The target is a flavodoxin-like domain-containing protein from Methanosarcinales.

Target sequence: MTKAVIVYATFNGYTKKMAEAIGEGLMGAGIEVKSIIATKAKANDLDDADVVILGCPTYGHNLLYGMKRFLLEMEKADVKGKIGAAFGSYEWSGESVSKIDTTMRYRFSMDMVEPLRLMGAHPTGLKDSNEFGRKIADKIKIGGI

Starting minibinder sequence: NLEALEERAFKLEMIHEDLIDKRDNSGGGMKRYYERQLKKLEPIMKKIYARIEKLKAEIAAAQ

All structures and outcomes here are computational predictions, and none comes from an experiment.

The first candidate puts tyrosine in place of Glu13, on the binder's first helix. Once it is introduced, the design is predicted to bind far more weakly. Glu13 lies against the target's Leu64 and Tyr65 and hydrogen-bonds to the backbone of Tyr65 and Gly66. With tyrosine, the binder cannot be placed reliably, which suggests that a bulky ring cannot stand in for a carboxylate held against backbone. The starting design remains the running best.

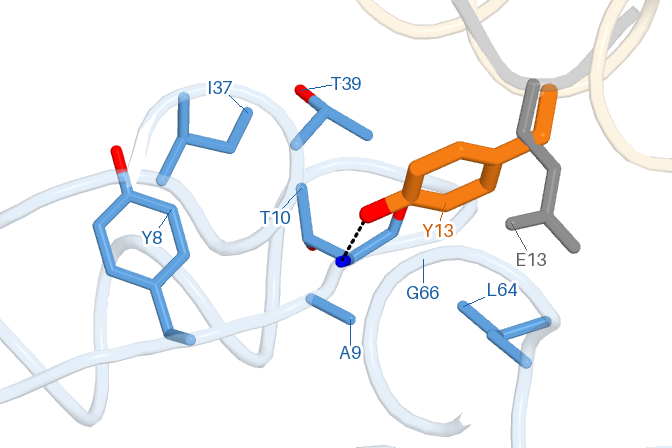
Tyrosine (orange) in place of Glu13 (gray), with target residues in blue, including Thr39, Leu64 and Gly66. Dashes in these pictures mark polar contacts in a single prediction; some don't hold up in repeat predictions, and the text doesn't count them.

The next candidate has histidine in place of Glu17, leucine in place of Glu42 and tryptophan in place of Met45. In a word, the predicted effect is neutral. His17 still meets the target's Ile37 but gives up the hydrogen bond to Thr39. On the second helix, both new side chains touch the target's Phe11, and the tryptophan also reaches Leu64, so losses and gains may cancel.

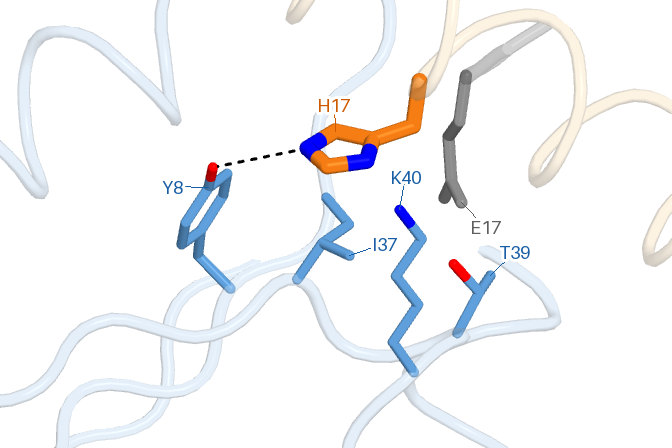
Histidine in place of Glu17, near the target's Ile37, Thr39 and Lys40.

With threonine in place of Glu17, valine in place of Lys46 and tryptophan in place of Tyr49, the binder is expected to hold the target about as firmly. Threonine preserves the hydrogen bond to the target's Thr39. Valine retains the target's Phe11 but loses Tyr59, while tryptophan trades the target's Tyr65 for Phe11. Contacts appear to be redistributed without net benefit.

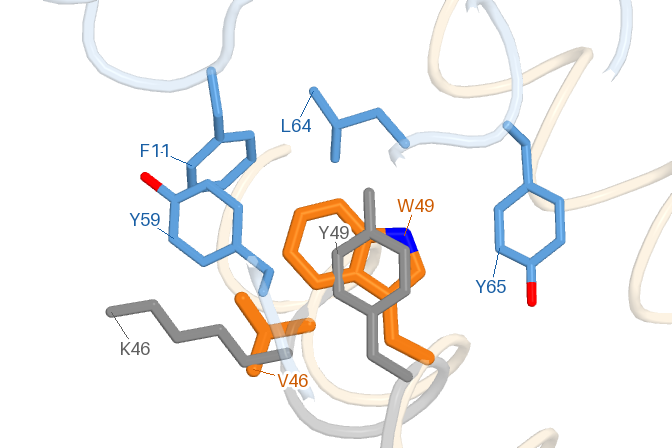
Tryptophan in place of Tyr49 and valine in place of Lys46, with the target's Phe11, Tyr59, Leu64 and Tyr65.

A single mutation is made to the binder: valine in place of Glu42. The computed outcome for binding is essentially no change. Either side chain rests on the target's Phe11, although the binder's Lys46 now loses touch with that ring. The negative charge at position 42 seems dispensable.

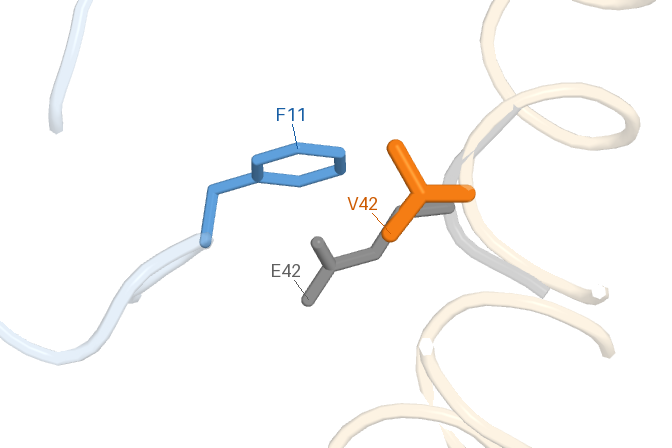
Valine in place of Glu42, beside the target's Phe11.

Swapping in leucine in place of Met45 leaves an about equally good binder in the prediction. Both residues are hydrophobic and similar in size, and both lie against the target's Phe11, which plausibly makes them interchangeable here.

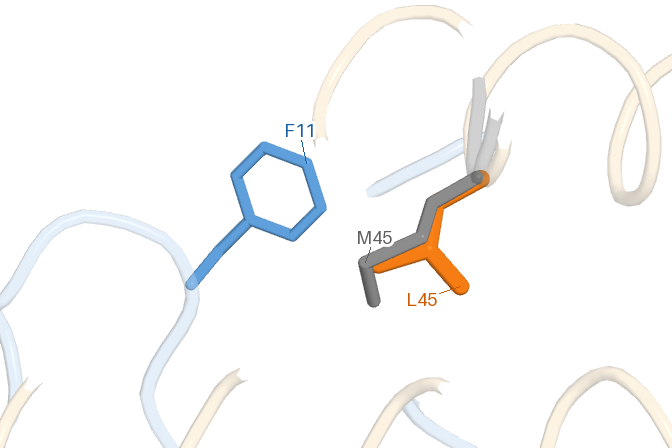
Leucine in place of Met45, beside the target's Phe11.

Once aspartate is introduced in place of Glu13, predicted binding becomes weaker. Aspartate keeps the charge but is one methylene shorter, and no dependable bound arrangement emerges. It may fall short of the target backbone at Tyr65 and Gly66. Together with the tyrosine result, this suggests that position 13 needs both the carboxylate and the reach of glutamate.

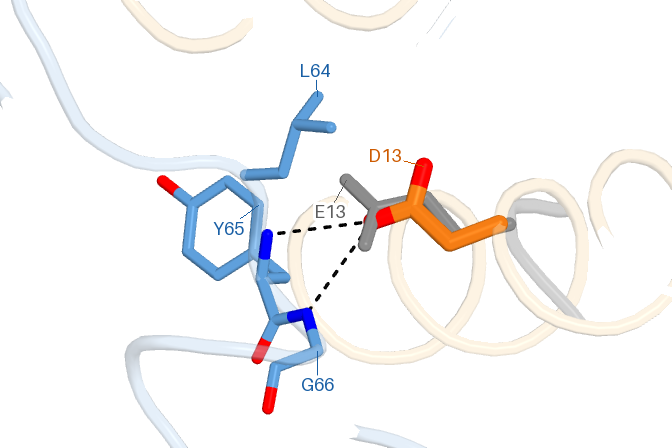
Aspartate in place of Glu13, with the target's Leu64, Tyr65 and Gly66.

Summed up in a word, valine in place of Tyr49 is neutral for modelled binding. The tyrosine spans the target's Tyr59, Leu64 and Tyr65, whereas valine reaches only Tyr59. The binder's Lys46 also parts from the target's Phe11 and Tyr59. The contacts do not explain why these losses cost so little.

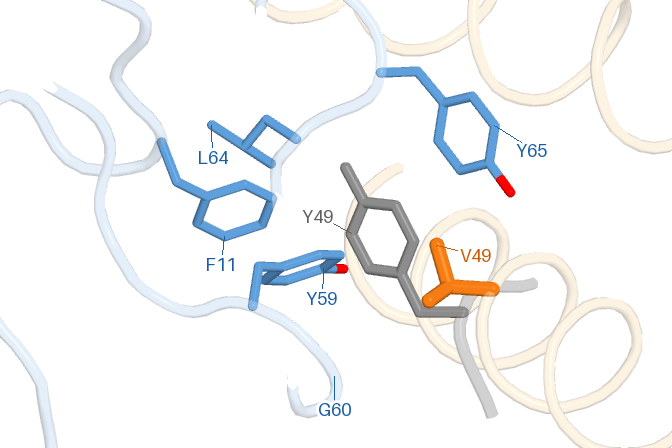
Valine in place of Tyr49, with the target's Phe11, Tyr59, Leu64 and Tyr65.

With isoleucine in place of Asp24, the binder is predicted to grip the target much as before. Asp24, late in the first helix, forms a salt bridge with the target's Lys16, and isoleucine makes no lasting contact. The ion pair apparently adds little, as is common where water competes for the charges.

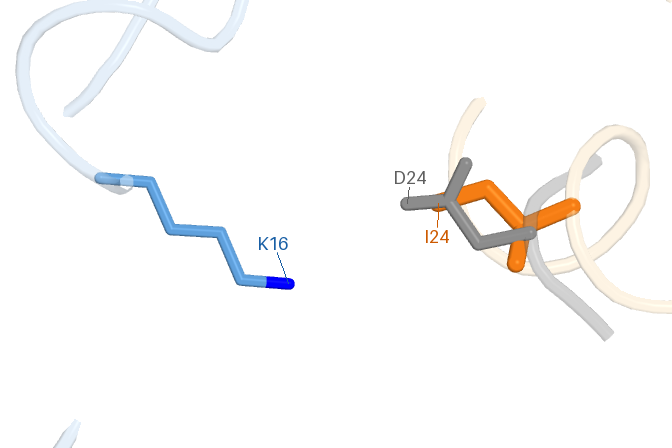
Isoleucine in place of Asp24, near the target's Lys16.

The binder next receives threonine in place of Leu55. The predicted result is no appreciable change in binding. Neither residue keeps up a contact with the target from this position late in the second helix, which probably explains the tolerance.

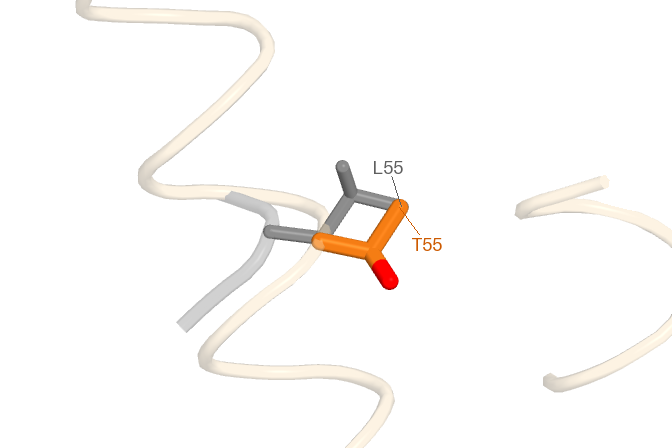
Threonine in place of Leu55, with no target residue near enough to be drawn.

Putting glutamine in place of Glu6, lysine in place of Glu17 and glycine in place of Lys46 leaves a far weaker binder by prediction. The original residues touch the target at Tyr65, at Ile37 and Thr39, and at Phe11 and Tyr59, respectively; the candidate has no trustworthy docked structure. Charge reversal at position 17 or a helix loosened by glycine could be responsible, but the mutations cannot be separated.

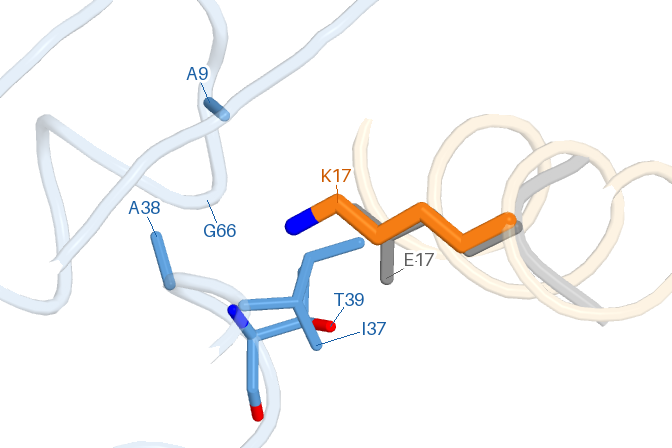
Lysine in place of Glu17, laid onto the earlier design's pose, near the target's Ile37 and Thr39.

Once valine in place of Glu6, tryptophan in place of Glu7 and glutamine in place of Glu42 are introduced, computed binding becomes much weaker. The binder's placement is too uncertain to assign new contacts. Tryptophan cannot reproduce the salt bridge from Glu7 to the target's Arg69, which is one possible cause, and the change at position 6, beside the target's Tyr65, is another.

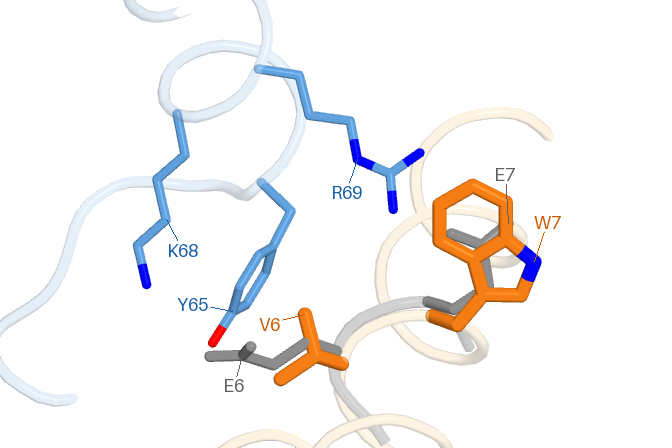
Tryptophan in place of Glu7 and valine in place of Glu6, laid onto the earlier design's pose, with the target's Tyr65, Lys68 and Arg69.

For aspartate in place of Glu17, the one-word prediction is better. Like glutamate, aspartate sits against the target's Ile37 and Thr39 and hydrogen-bonds to Thr39, so the contacts alone do not account for the gain. A shorter side chain may make the same bond while giving up less freedom of motion. This candidate replaces the starting design as the running best.

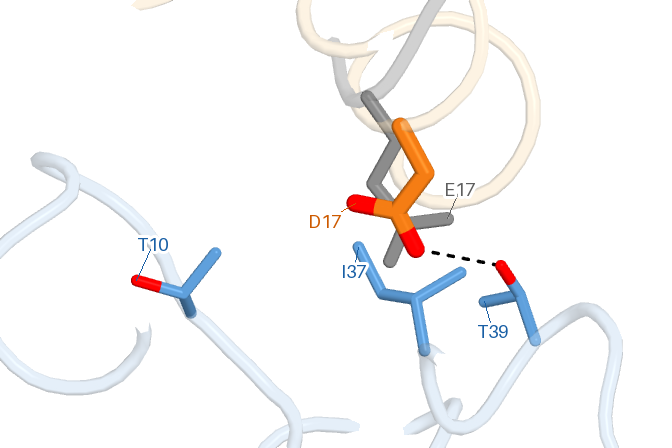
Aspartate in place of Glu17, with the target's Thr10, Ile37 and Thr39.

With tyrosine in place of Ile52, the binder is expected to hold the target less firmly. Ile52, on the second helix, rests against the target's Tyr65, but the larger ring only grazes Asn62, Tyr65 and Lys68. A hydrogen bond from the binder's Glu6 to the target's Tyr65, present in the running best, also disappears. The compact aliphatic side chain seems the better fit, and it is retained.

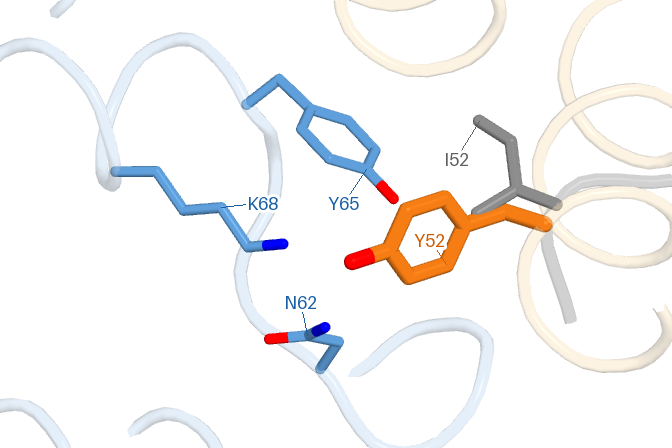
Tyrosine in place of Ile52, with the target's Asn62, Tyr65 and Lys68.

A mutation is made to the running best: glutamine in place of Asp17. The outcome for predicted binding is a decline. Glutamine still touches the target's Ile37 but loses both packing and hydrogen bonding with Thr39. A short acid probably suits this spot best, although the earlier histidine candidate lost the same bond without net cost, alongside other mutations and relative to glutamate. Asp17 stays.

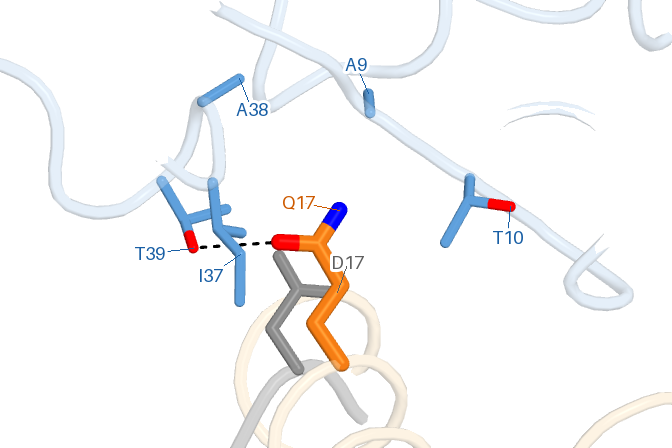
Glutamine in place of Asp17, with the target's Thr10, Ile37 and Thr39.

Swapping in asparagine in place of His16 leaves a far stronger binder in the prediction. Histidine presses against the target's Thr10 and Phe11 and hydrogen-bonds to the Phe11 backbone; asparagine keeps only the bond. The binder's Ile20 now meets the target's Asn12 and Gly13, and the binder's Phe10 meets the target's Thr39, so the smaller residue may let the first helix settle closer. The gain comes even though Glu6 loses its hydrogen bond to the target's Tyr65 and Asp17 its packing against the target's Thr39. Asn16 joins Asp17 in the running best.

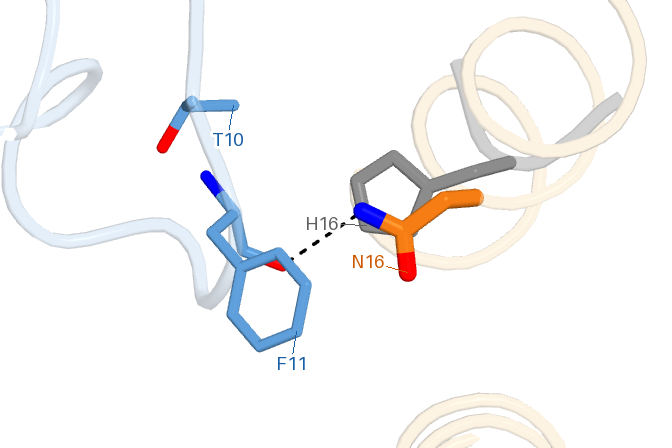
Asparagine in place of His16, beside the target's Thr10 and Phe11.

Once tyrosine in place of Glu7, valine in place of Ala9 and isoleucine in place of Asp21 are introduced, the design is predicted to bind far less tightly. Tyr7 forfeits the salt bridge to the target's Arg69, and Ile21 merely brushes the target's Ile37 and Lys40. Val9 still touches the target's Tyr65, but the binder's Tyr49 and Ile52 no longer lie against that residue, Tyr49 bonding to its backbone instead. Lost charge pairing and crowding at position 9 are both plausible causes, and neither is isolated. The running best is unchanged.

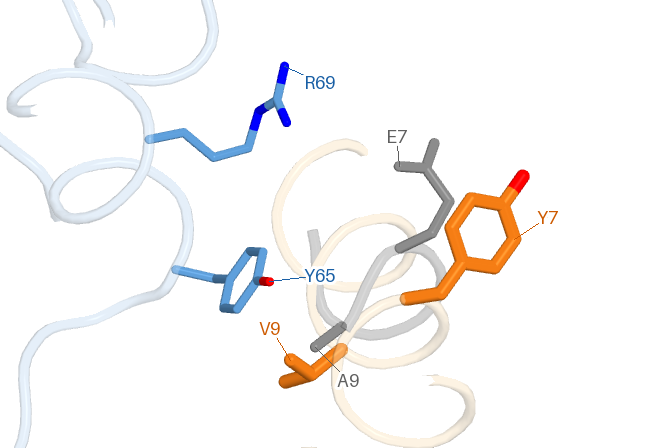
Valine in place of Ala9 and tyrosine in place of Glu7, with the target's Tyr65 and Arg69.

The word for serine in place of Lys46, as far as computed binding goes, is neutral. Lysine lies along the target's Tyr59, whereas serine hydrogen-bonds to it. One interaction seems to compensate for the other, and the mutation is not carried forward.

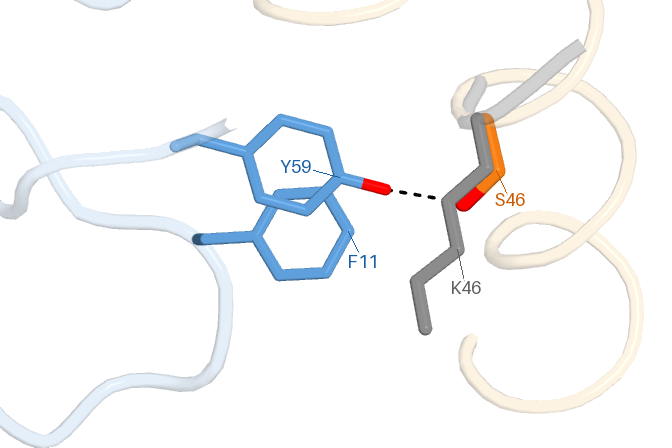
Serine in place of Lys46, with the target's Phe11 and Tyr59.

With aspartate in place of Glu7, histidine in place of Glu42 and leucine in place of Lys46, the binder is predicted to hold the target more firmly. Asp7 preserves the salt bridge to the target's Arg69. His42 stays against the target's Phe11, adds a hydrogen bond to its backbone and reaches Asn12, while Leu46 offers a nonpolar surface to both Phe11 and Tyr59 of the target. The binder's Asn16 also gains a bond to the backbone of the target's Thr10. Fuller engagement of this loop may explain the improvement, though no single mutation can be credited. All three are kept.

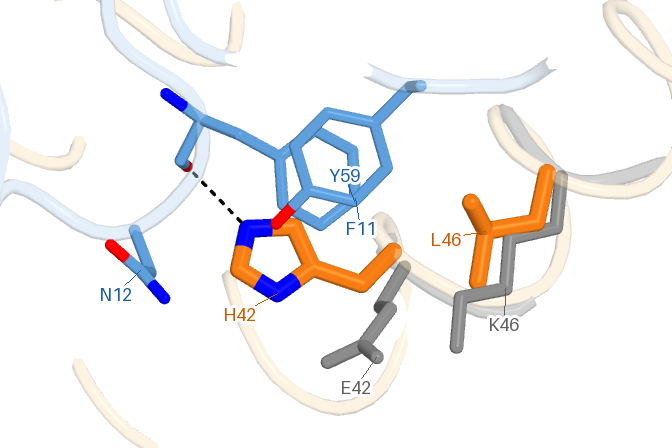
Leucine in place of Lys46 and histidine in place of Glu42, with the target's Phe11, Asn12 and Tyr59.

This last candidate is the best overall. It differs from the start by Asp7, Asn16, Asp17, His42 and Leu46, and it is predicted to bind far better, with a confidently modelled interface.

Final sequence: NLEALEDRAFKLEMINDDLIDKRDNSGGGMKRYYERQLKKLHPIMLKIYARIEKLKAEIAAAQ

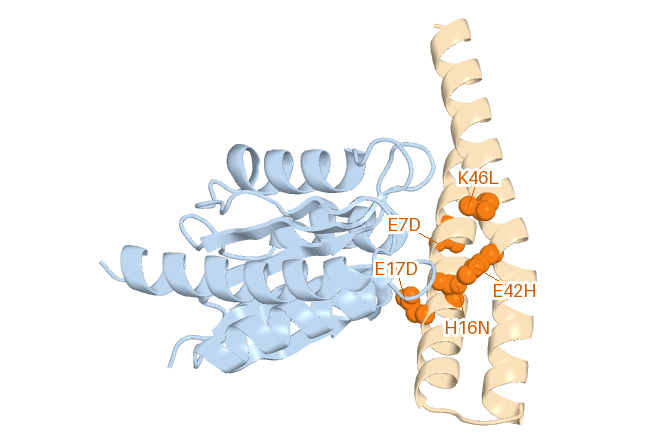
The whole final complex, with the target in pale blue, the binder in pale orange and the side chains that differ from the start as orange spheres.

The predictions favor a binder that meets the target's stretch from Leu64 to Arg69 with well-placed acids. Binder position 13 calls for glutamate, which bonds to the target backbone, and position 7 appears to want an acid of either length opposite Arg69. Around the target's Tyr65, the best design retains Glu6, a small Ala9, an aromatic Phe10 and an aliphatic Ile52.

The clearest predicted gains come from short polar side chains on the first helix: asparagine at 16, facing the backbone of the target's Thr10 and Phe11, and aspartate at 17, facing its Thr39. On the second helix, positions 42, 45, 46 and 49 cover the target's Phe11 and Tyr59 and tolerate varied residues, with His42 and Leu46 favored as part of a combination. Positions 24 and 55 appear indifferent to the mutations tried.

The predictions argue against aspartate or tyrosine at 13, glutamine at 17 and tyrosine at 52. Less certainly, because they occur only in combination, they also disfavor replacing Glu6, an aromatic residue at 7, added bulk at 9, lysine at 17 and glycine at 46.